# A nanobody against the mRNA interferase MazF

The nanobody covers a patch of MazF built around a loop with two prolines, bordered by short stretches of strand and the face of a helix. This surface offers nonpolar side chains to lie against and exposed backbone for hydrogen bonds.

MazF sequence: MKNGVPEIGDVLWIRLEPVIGHEQGGGYPRPVVVLSHEAHNGPTHRVVAVPCTTKARGFSTEIPVSALPKPCVALIDQITTLDWVARRGEYREERVAQGELDAIRRSLKAFLMM

Starting nanobody: QVQLQESGGGLVQPGGSLRLSCAASGFDAIRSMDSWVRQAPGEGREWVSSIKWKGGTKYYDDSVKGRFTIARDNVKNTLYLLMDSLKSDDTAVYYCTTVVQANPNSPPFFVWGQGTQVTVSS

The two are predicted to dock like this:
Amino acid sequence: MKNGVPEIGDVLWIRLEPVIGHEQGGGYPRPVVVLSHEAHNGPTHRVVAVPCTTKARGFSTEIPVSALPKPCVALIDQITTLDWVARRGEYREERVAQGELDAIRRSLKAFLMM
Amino acid sequence: QVQLQESGGGLVQPGGSLRLSCAASGFDAIRSMDSWVRQAPGEGREWVSSIKWKGGTKYYDDSVKGRFTIARDNVKNTLYLLMDSLKSDDTAVYYCTTVVQANPNSPPFFVWGQGTQVTVSS
Repeated sequence: MKNGVPEIGDVLWIRLEPVIGHEQGGGYPRPVVVLSHEAHNGPTHRVVAVPCTTKARGFSTEIPVSALPKPCVALIDQITTLDWVARRGEYREERVAQGELDAIRRSLKAFLMM
Repeated sequence: QVQLQESGGGLVQPGGSLRLSCAASGFDAIRSMDSWVRQAPGEGREWVSSIKWKGGTKYYDDSVKGRFTIARDNVKNTLYLLMDSLKSDDTAVYYCTTVVQANPNSPPFFVWGQGTQVTVSS
């Protein structure tokens, strides 16, 4: 968080509703890992992020993260854009470790064939 | 080769106490967070408590706050869960787990123990 704006690697707690089908949701704030730069996040009121879950299924698109109180995985196949201002995203002083961020990025590169 | 082994479970009456241990061996890896997770028969896994390696911050599920204490002995390479005021709802297999990286360039992964049974019966 820099001057009230989310930064790369920040965890925000944010409501993901409305969602449809197999999308990560649930009516409660959910942790998301911010992947977009603050210079984008501030002016646009948007972040590009991946949601986290405690319910790992063992998929290769699931990256362990230790920034949260509970053992969680980031779901890189559910990368999305969220209006963090309108959704009242909350920063709780939680940041992913650099190695975890690097693993998320590497998994996204492979997943998107970049 | 990182291995975790839980011990200290058993049968106890309601209101009783137990101390669980999680002995770690084969660690040539970067660890970031240790956790206790439990699973009752026919139910999903339920997070209980965590401790961060950096800073030592401790977290507890609301259902165990004030009754359970997580601790780590880095000399013995052992994680503990001190459980007081046990209730029948605490009956479960208790697992320890940790998030590790083999080196800074490797992806993180979970290591899990085999579990230890805690039974609280009237």

All structures here, and all judgments of whether a mutation strengthens, weakens or maintains binding, are computed rather than measured. Residues are numbered sequentially along each chain, without an antibody numbering scheme. Each mutant is made from and compared with the baseline, the best design so far.

## Position 108 in CDR3

What does Pro108→Val do in the nanobody's CDR3 loop?

The mutant comes out far behind in the prediction. In the starting design, Pro108 rests against MazF Pro64 and Glu100, spanning strand and helix, whereas the valine mutant cannot be placed reliably on the target. Valine is similar in size and also nonpolar, so the loss may reflect proline's ring shape or its restraint on the backbone.

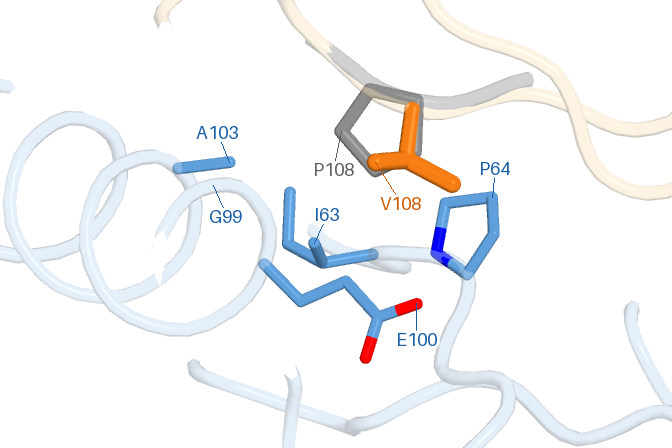
Pro108→Val is overlaid on the baseline pose, with the old side chain gray, the new one orange and MazF residues, including Pro64 and Glu100, blue. Only one of the repeated predictions is pictured each time, with dashes for its possible hydrogen bonds; the text goes by what most predictions agree on, which may be fewer bonds.

How does a polar side chain fare there, with Pro108→Gln?

This is a far poorer predicted binder than the baseline. Glutamine could in principle hydrogen-bond to MazF Glu100, but no dependable complex emerges. A long, flexible side chain is probably a poor substitute for a compact ring beside the target's Pro64.

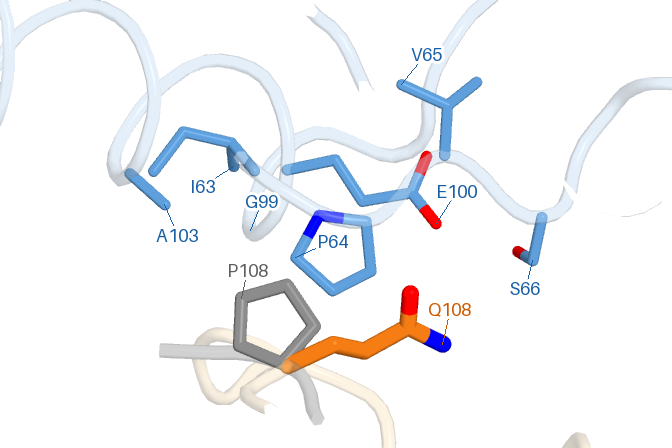
Pro108→Gln is shown with MazF Pro64, Ser66, Glu100 and Ala103.

And what of Pro108→Thr?

It also falls far behind in the prediction, so Pro108 stays. Threonine combines valine's branched shape with a hydroxyl, and the binding mode is again uncertain. Taken together, these replacements suggest that proline's geometry matters more here than polarity.

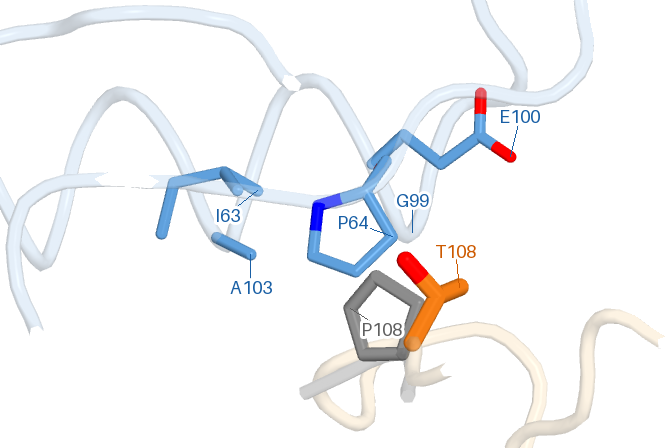
Pro108→Thr is overlaid on the baseline pose near MazF Pro64, Glu100 and Ala103.

## CDR2 and the rest of CDR3

What follows when Ser50→Phe and Lys52→Leu in CDR2 accompany Pro107→Asp in CDR3?

The result is a much poorer predicted binder. In the baseline, Ser50 hydrogen-bonds to the backbone of MazF Pro69, Lys52 does so to those of Ser66 and Ala67, and Pro107 grazes the target's Ala103 and Arg106. Neither phenylalanine nor leucine can supply such side-chain bonds. That is a plausible cost, but the mutant has no trustworthy pose and the three effects cannot be separated.

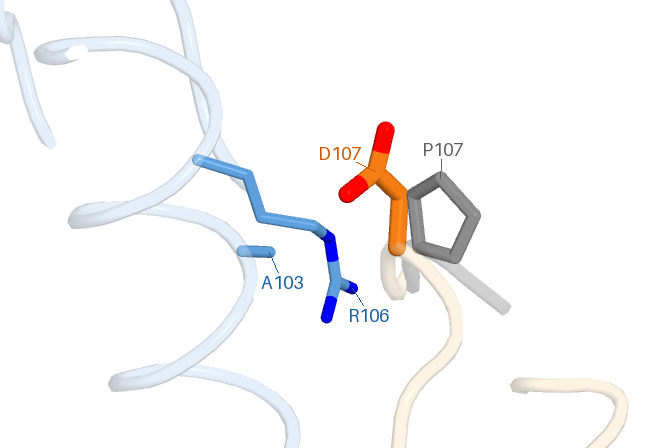
Pro107→Asp is overlaid on the baseline pose beside MazF Ala103 and Arg106.

How does CDR3 respond to Val99→Arg, Pro107→Met and Phe110→Tyr together?

The prediction puts this mutant far behind. The nanobody's Val99 originally touches MazF Ser66, while its Phe110 nestles among the target's Pro64, Pro71 and Val73. With the mutations, no clear docking remains. A long charged side chain or an added hydroxyl may fit these sites badly, though losing the stiffness of Pro107 could also contribute.

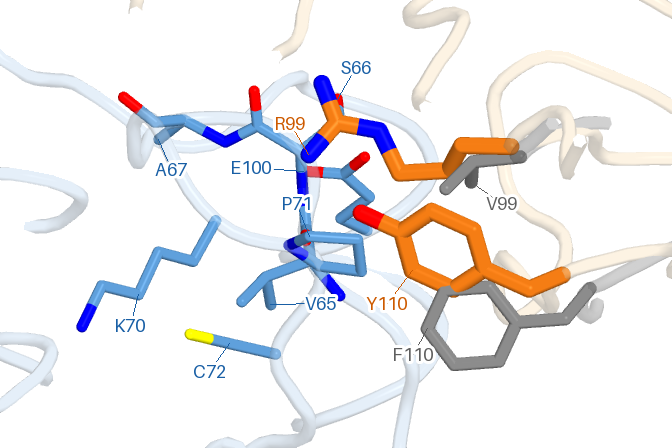
Phe110→Tyr and Val99→Arg are overlaid on the baseline pose with MazF Ser66, Pro71 and Glu100.

Where does Gln101→Leu, also in CDR3, leave the design?

It comes out behind in the prediction. Gln101 lies against MazF Gly99 in the helix, and the leucine mutant's placement is too uncertain to read contacts from. An amide may suit the exposed backbone around a glycine better than a hydrocarbon does. The starting design remains the baseline.

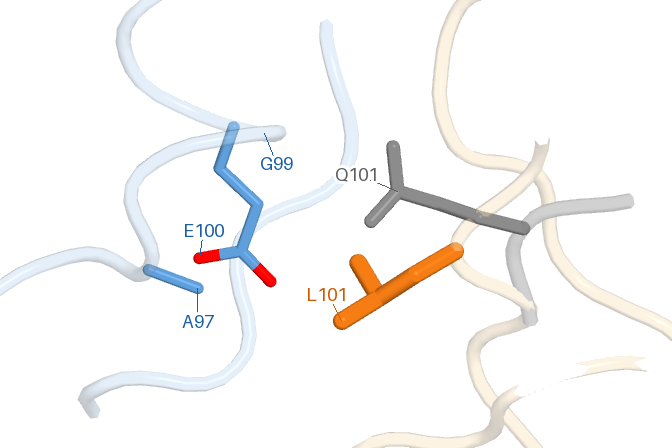
Gln101→Leu is shown with MazF Ala97, Gly99 and Glu100.

## CDR1

What is the effect of Ser32→Leu in CDR1?

It makes a far poorer predicted binder. The nanobody's Ser32 hydrogen-bonds to MazF Ser66, which a leucine side chain cannot do, and the mutant finds no convincing position on the target. Leucine presumably gives up that bond without gaining enough in return.

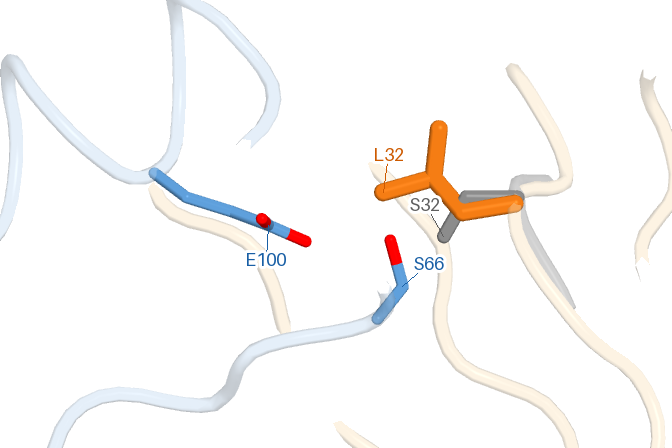
Ser32→Leu is shown beside MazF Ser66 and Glu100.

What about Ser32→Tyr at the same position?

This mutant comes out far ahead in the prediction and becomes the baseline. Tyr32 exchanges the bond to MazF Ser66 for packing against Ala97 and Glu100. Elsewhere, the backbones of nanobody Pro104 and Ser106 gain hydrogen bonds to the target's Arg106. Given the leucine result, bulk alone seems insufficient: the longer, flat tyrosine probably reaches a surface that leucine cannot use.

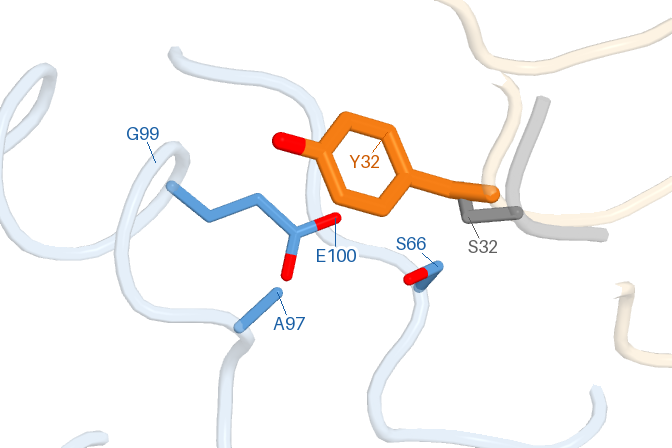
Ser32→Tyr is shown with MazF Ser66, Ala97, Gly99 and Glu100.

Does Ala29→Val, earlier in CDR1, change anything?

The mutant is about level with the baseline in the prediction. Neither alanine nor valine keeps a steady contact with MazF, so the extra carbons probably have nothing to engage. Ala29 is retained.

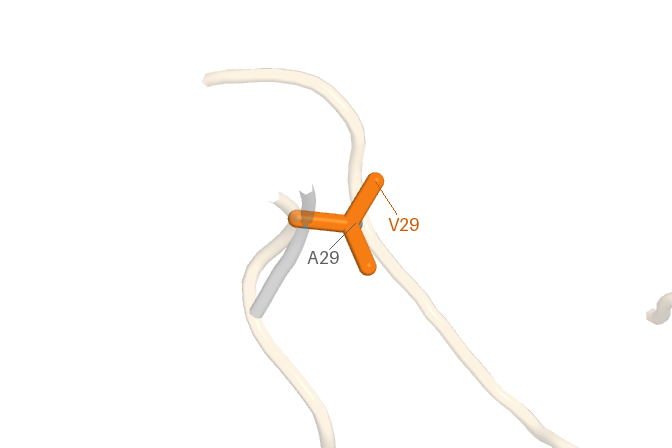
Ala29→Val is shown with no MazF residue close enough to draw.

## The aromatic pair in CDR3

What happens with Phe109→Tyr?

It gives a better predicted binder, and Tyr109 is carried forward. Either ring only brushes MazF Pro64, and the neighboring nanobody Pro108 actually loses its packing against that residue. The mutation adds a hydroxyl at the margin of the interface, but the contacts do not explain the gain.

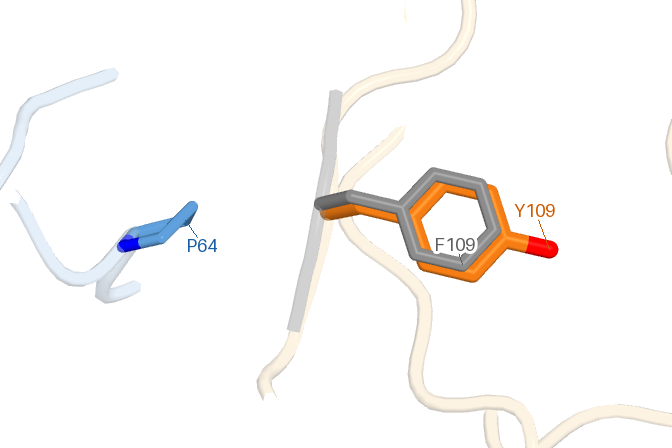
Phe109→Tyr is shown beside MazF Pro64.

How does Phe110→Leu fare next door?

The prediction places it far behind the baseline. Phe110 contacts MazF Pro64, Pro71 and Val73, whereas leucine reaches only Pro64. Nanobody Met33 picks up a contact with the target's Pro69, evidently without making up the difference. This nonpolar patch seems to need a broad ring to span it, and the earlier mutant containing Tyr110 gives no support for adding a hydroxyl.

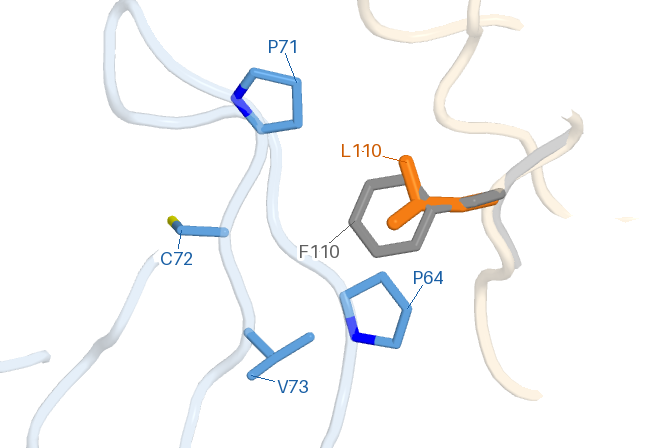
Phe110→Leu is shown with MazF Pro64, Pro71, Cys72 and Val73.

## Around the MazF loop

What comes of combining Ser35→Ala in CDR1 with Ser50→Val and Lys52→Leu in CDR2?

The combination is a far poorer predicted binder. In the baseline, Ser35 sits against MazF Pro71, while Ser50 and Lys52 hydrogen-bond to the target backbone at Pro69 and Ala67, respectively. All three replacements are nonpolar, and the modelled complex becomes unreliable. As with the earlier CDR2 mutant, leaving the loop's backbone without polar partners is a likely cost, though no single mutation can be blamed.

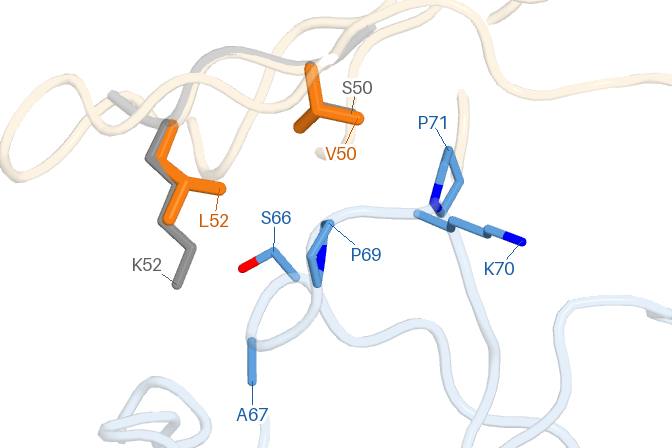
Lys52→Leu and Ser50→Val are overlaid on the baseline pose near MazF Ala67, Pro69 and Pro71.

How do Met33→Lys in CDR1, Lys54→Ser in CDR2 and Val99→Ile in CDR3 fare together?

They come out ahead in the prediction, and all three enter the baseline. Met33 lies against MazF Ser66 and Pro71; Lys33 keeps the Ser66 contact and hydrogen-bonds to the backbones of Leu68, Pro69 and Lys70. A lysine's ammonium group is well suited to a cluster of backbone carbonyls.

Val99 only skims MazF Pro64 and Glu100 in the outgoing baseline, whereas the larger Ile99 presses against Pro64 and Ser66. Nanobody position 54 has no steady contact either way, and Gln101 loses its packing against the target's Gly99. The new bonds and closer fit are both plausible contributors, but their shares are unknown.

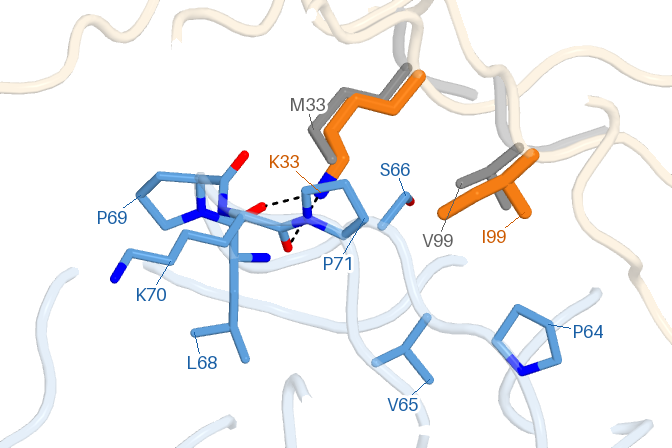
Met33→Lys and Val99→Ile are shown with MazF Pro64, Ser66, Leu68, Pro69 and Lys70.

What results from Tyr32→Glu in CDR1 with Asn105→Trp and Ser106→Gln in CDR3?

This mutant lands far behind in the prediction. Glu32 touches MazF Ser66 and Ala97 but loses tyrosine's contact with Glu100, whose like charge may repel it. Gln106 lacks the backbone hydrogen bond that Ser106 makes to the target's Arg106, and nanobody position 105 only grazes that arginine before and after. New contacts from Ile99 to MazF Val65 and from Gln101 to MazF Gly99, including a hydrogen bond to that glycine's backbone, apparently do not compensate.

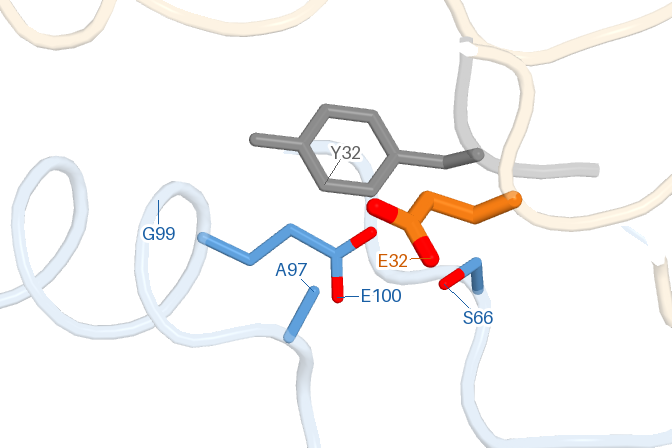
Tyr32→Glu is shown with MazF Ser66, Ala97 and Glu100.

What does Ser50→Ile do on its own in CDR2?

It yields a much poorer predicted binder. The hydroxyl that bonds to the backbone of MazF Pro69 is gone, and no reliable arrangement of the two proteins is found. This mutation isolates position 50 and agrees with the combinations containing phenylalanine or valine there: the site appears to need a small hydrogen-bonding side chain.

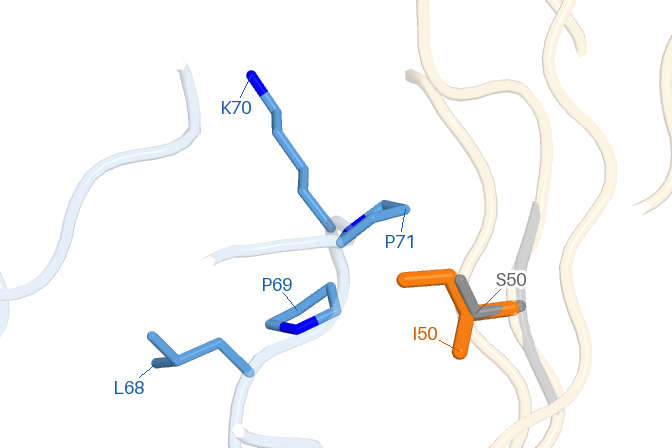
Ser50→Ile is overlaid on the baseline pose beside MazF Leu68, Pro69, Lys70 and Pro71.

How does the design respond to Tyr32→Phe and Lys33→Glu in CDR1, plus Pro107→Arg in CDR3?

It comes out far behind in the prediction. Phe32 preserves the packing against MazF Ala97 and Glu100. Glu33 still touches the target's Ser66 but loses the backbone bonds to Leu68, Pro69 and Lys70, as expected of a carboxylate, which cannot donate to carbonyls.

Arg107 reaches MazF Ile63 and bonds to the backbone of Ser60, while nanobody Lys52 trades packing against the target's Ala67 for bonds to the backbones of Ser66 and Leu68. Losing Lys33 seems the likeliest reason these gains fall short, although that mutation is not tested alone.

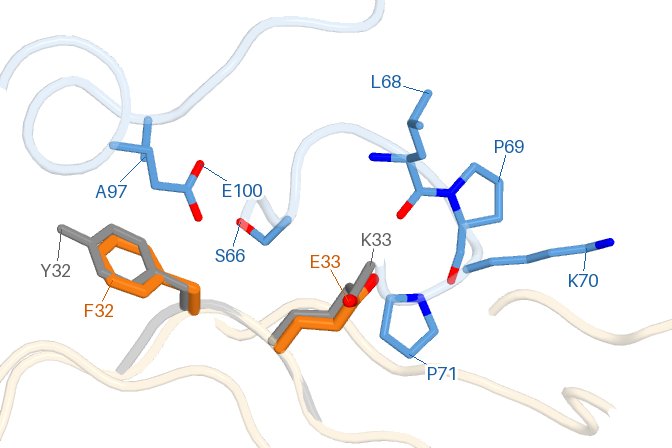
Lys33→Glu and Tyr32→Phe are shown with MazF Leu68, Pro69, Lys70, Ala97 and Glu100.

What is the effect of Tyr59→Ile in CDR2 with Ile99→Trp and Asn105→Ser in CDR3?

The mutant is a far poorer predicted binder, and the baseline stands. There, Tyr59 lies against MazF Pro69, Ile99 fits against Pro64 and Ser66, and Asn105 hardly meets Arg106. The mutant has no credible pose to compare. Tryptophan may be too large for a site that accepts valine and isoleucine, and removing the tyrosine ring may uncover the target's proline.

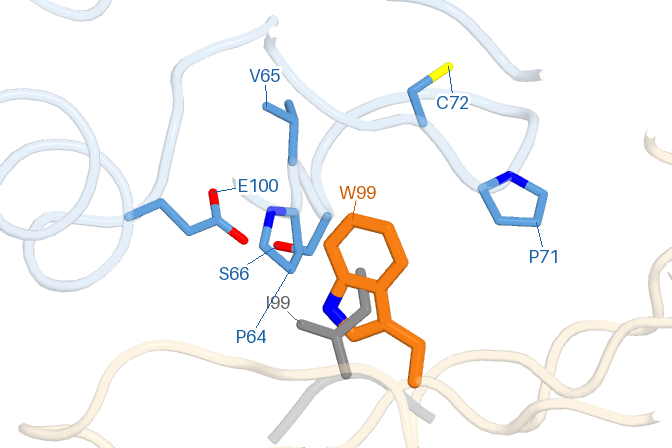
Ile99→Trp is overlaid on the baseline pose with MazF Pro64, Ser66, Pro71 and Glu100.

## The whole interface

The best design overall carries Ser32→Tyr, Met33→Lys, Lys54→Ser, Val99→Ile and Phe109→Tyr. It is a far better predicted binder than the start, and its interface is modelled with confidence.

Final nanobody: QVQLQESGGGLVQPGGSLRLSCAASGFDAIRYKDSWVRQAPGEGREWVSSIKWSGGTKYYDDSVKGRFTIARDNVKNTLYLLMDSLKSDDTAVYYCTTIVQANPNSPPYFVWGQGTQVTVSS

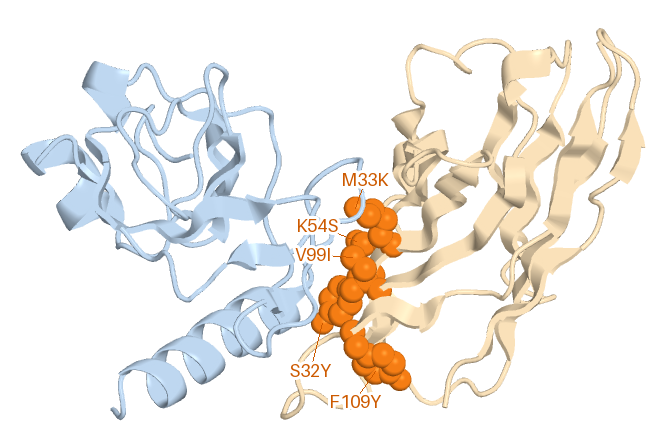
The final complex shows MazF in pale blue and the nanobody in pale orange, with side chains that differ from the start as orange spheres.

Along the MazF loop, the predictions favor hydrogen-bond donors aimed at the backbone: nanobody Lys33 for Leu68 through Lys70, and a small Ser50 for Pro69. Around them, the nanobody's Ser35, Tyr59 and framework Trp47 cover the loop's prolines, while Lys52 rests against the target's Ala67.

Around MazF Pro64, they favor closely fitted nonpolar groups: a rigid Pro108, a broad Phe110 and a medium-sized branched residue at 99. Tyrosine is preferred at 109 for reasons the contacts leave open. Toward the helix, they favor Tyr32 against the target's Ala97 and Glu100, with the backbones of nanobody Pro104 and Ser106 bonding to MazF Arg106.

The predictions argue against replacing the nanobody's Pro108, placing leucine at 32, 101 or 110, or making position 50 bulky and nonpolar. With less certainty, because the mutations come in groups, they also disfavor acidic residues at 32 and 33, leucine at 52 and very large side chains at 99.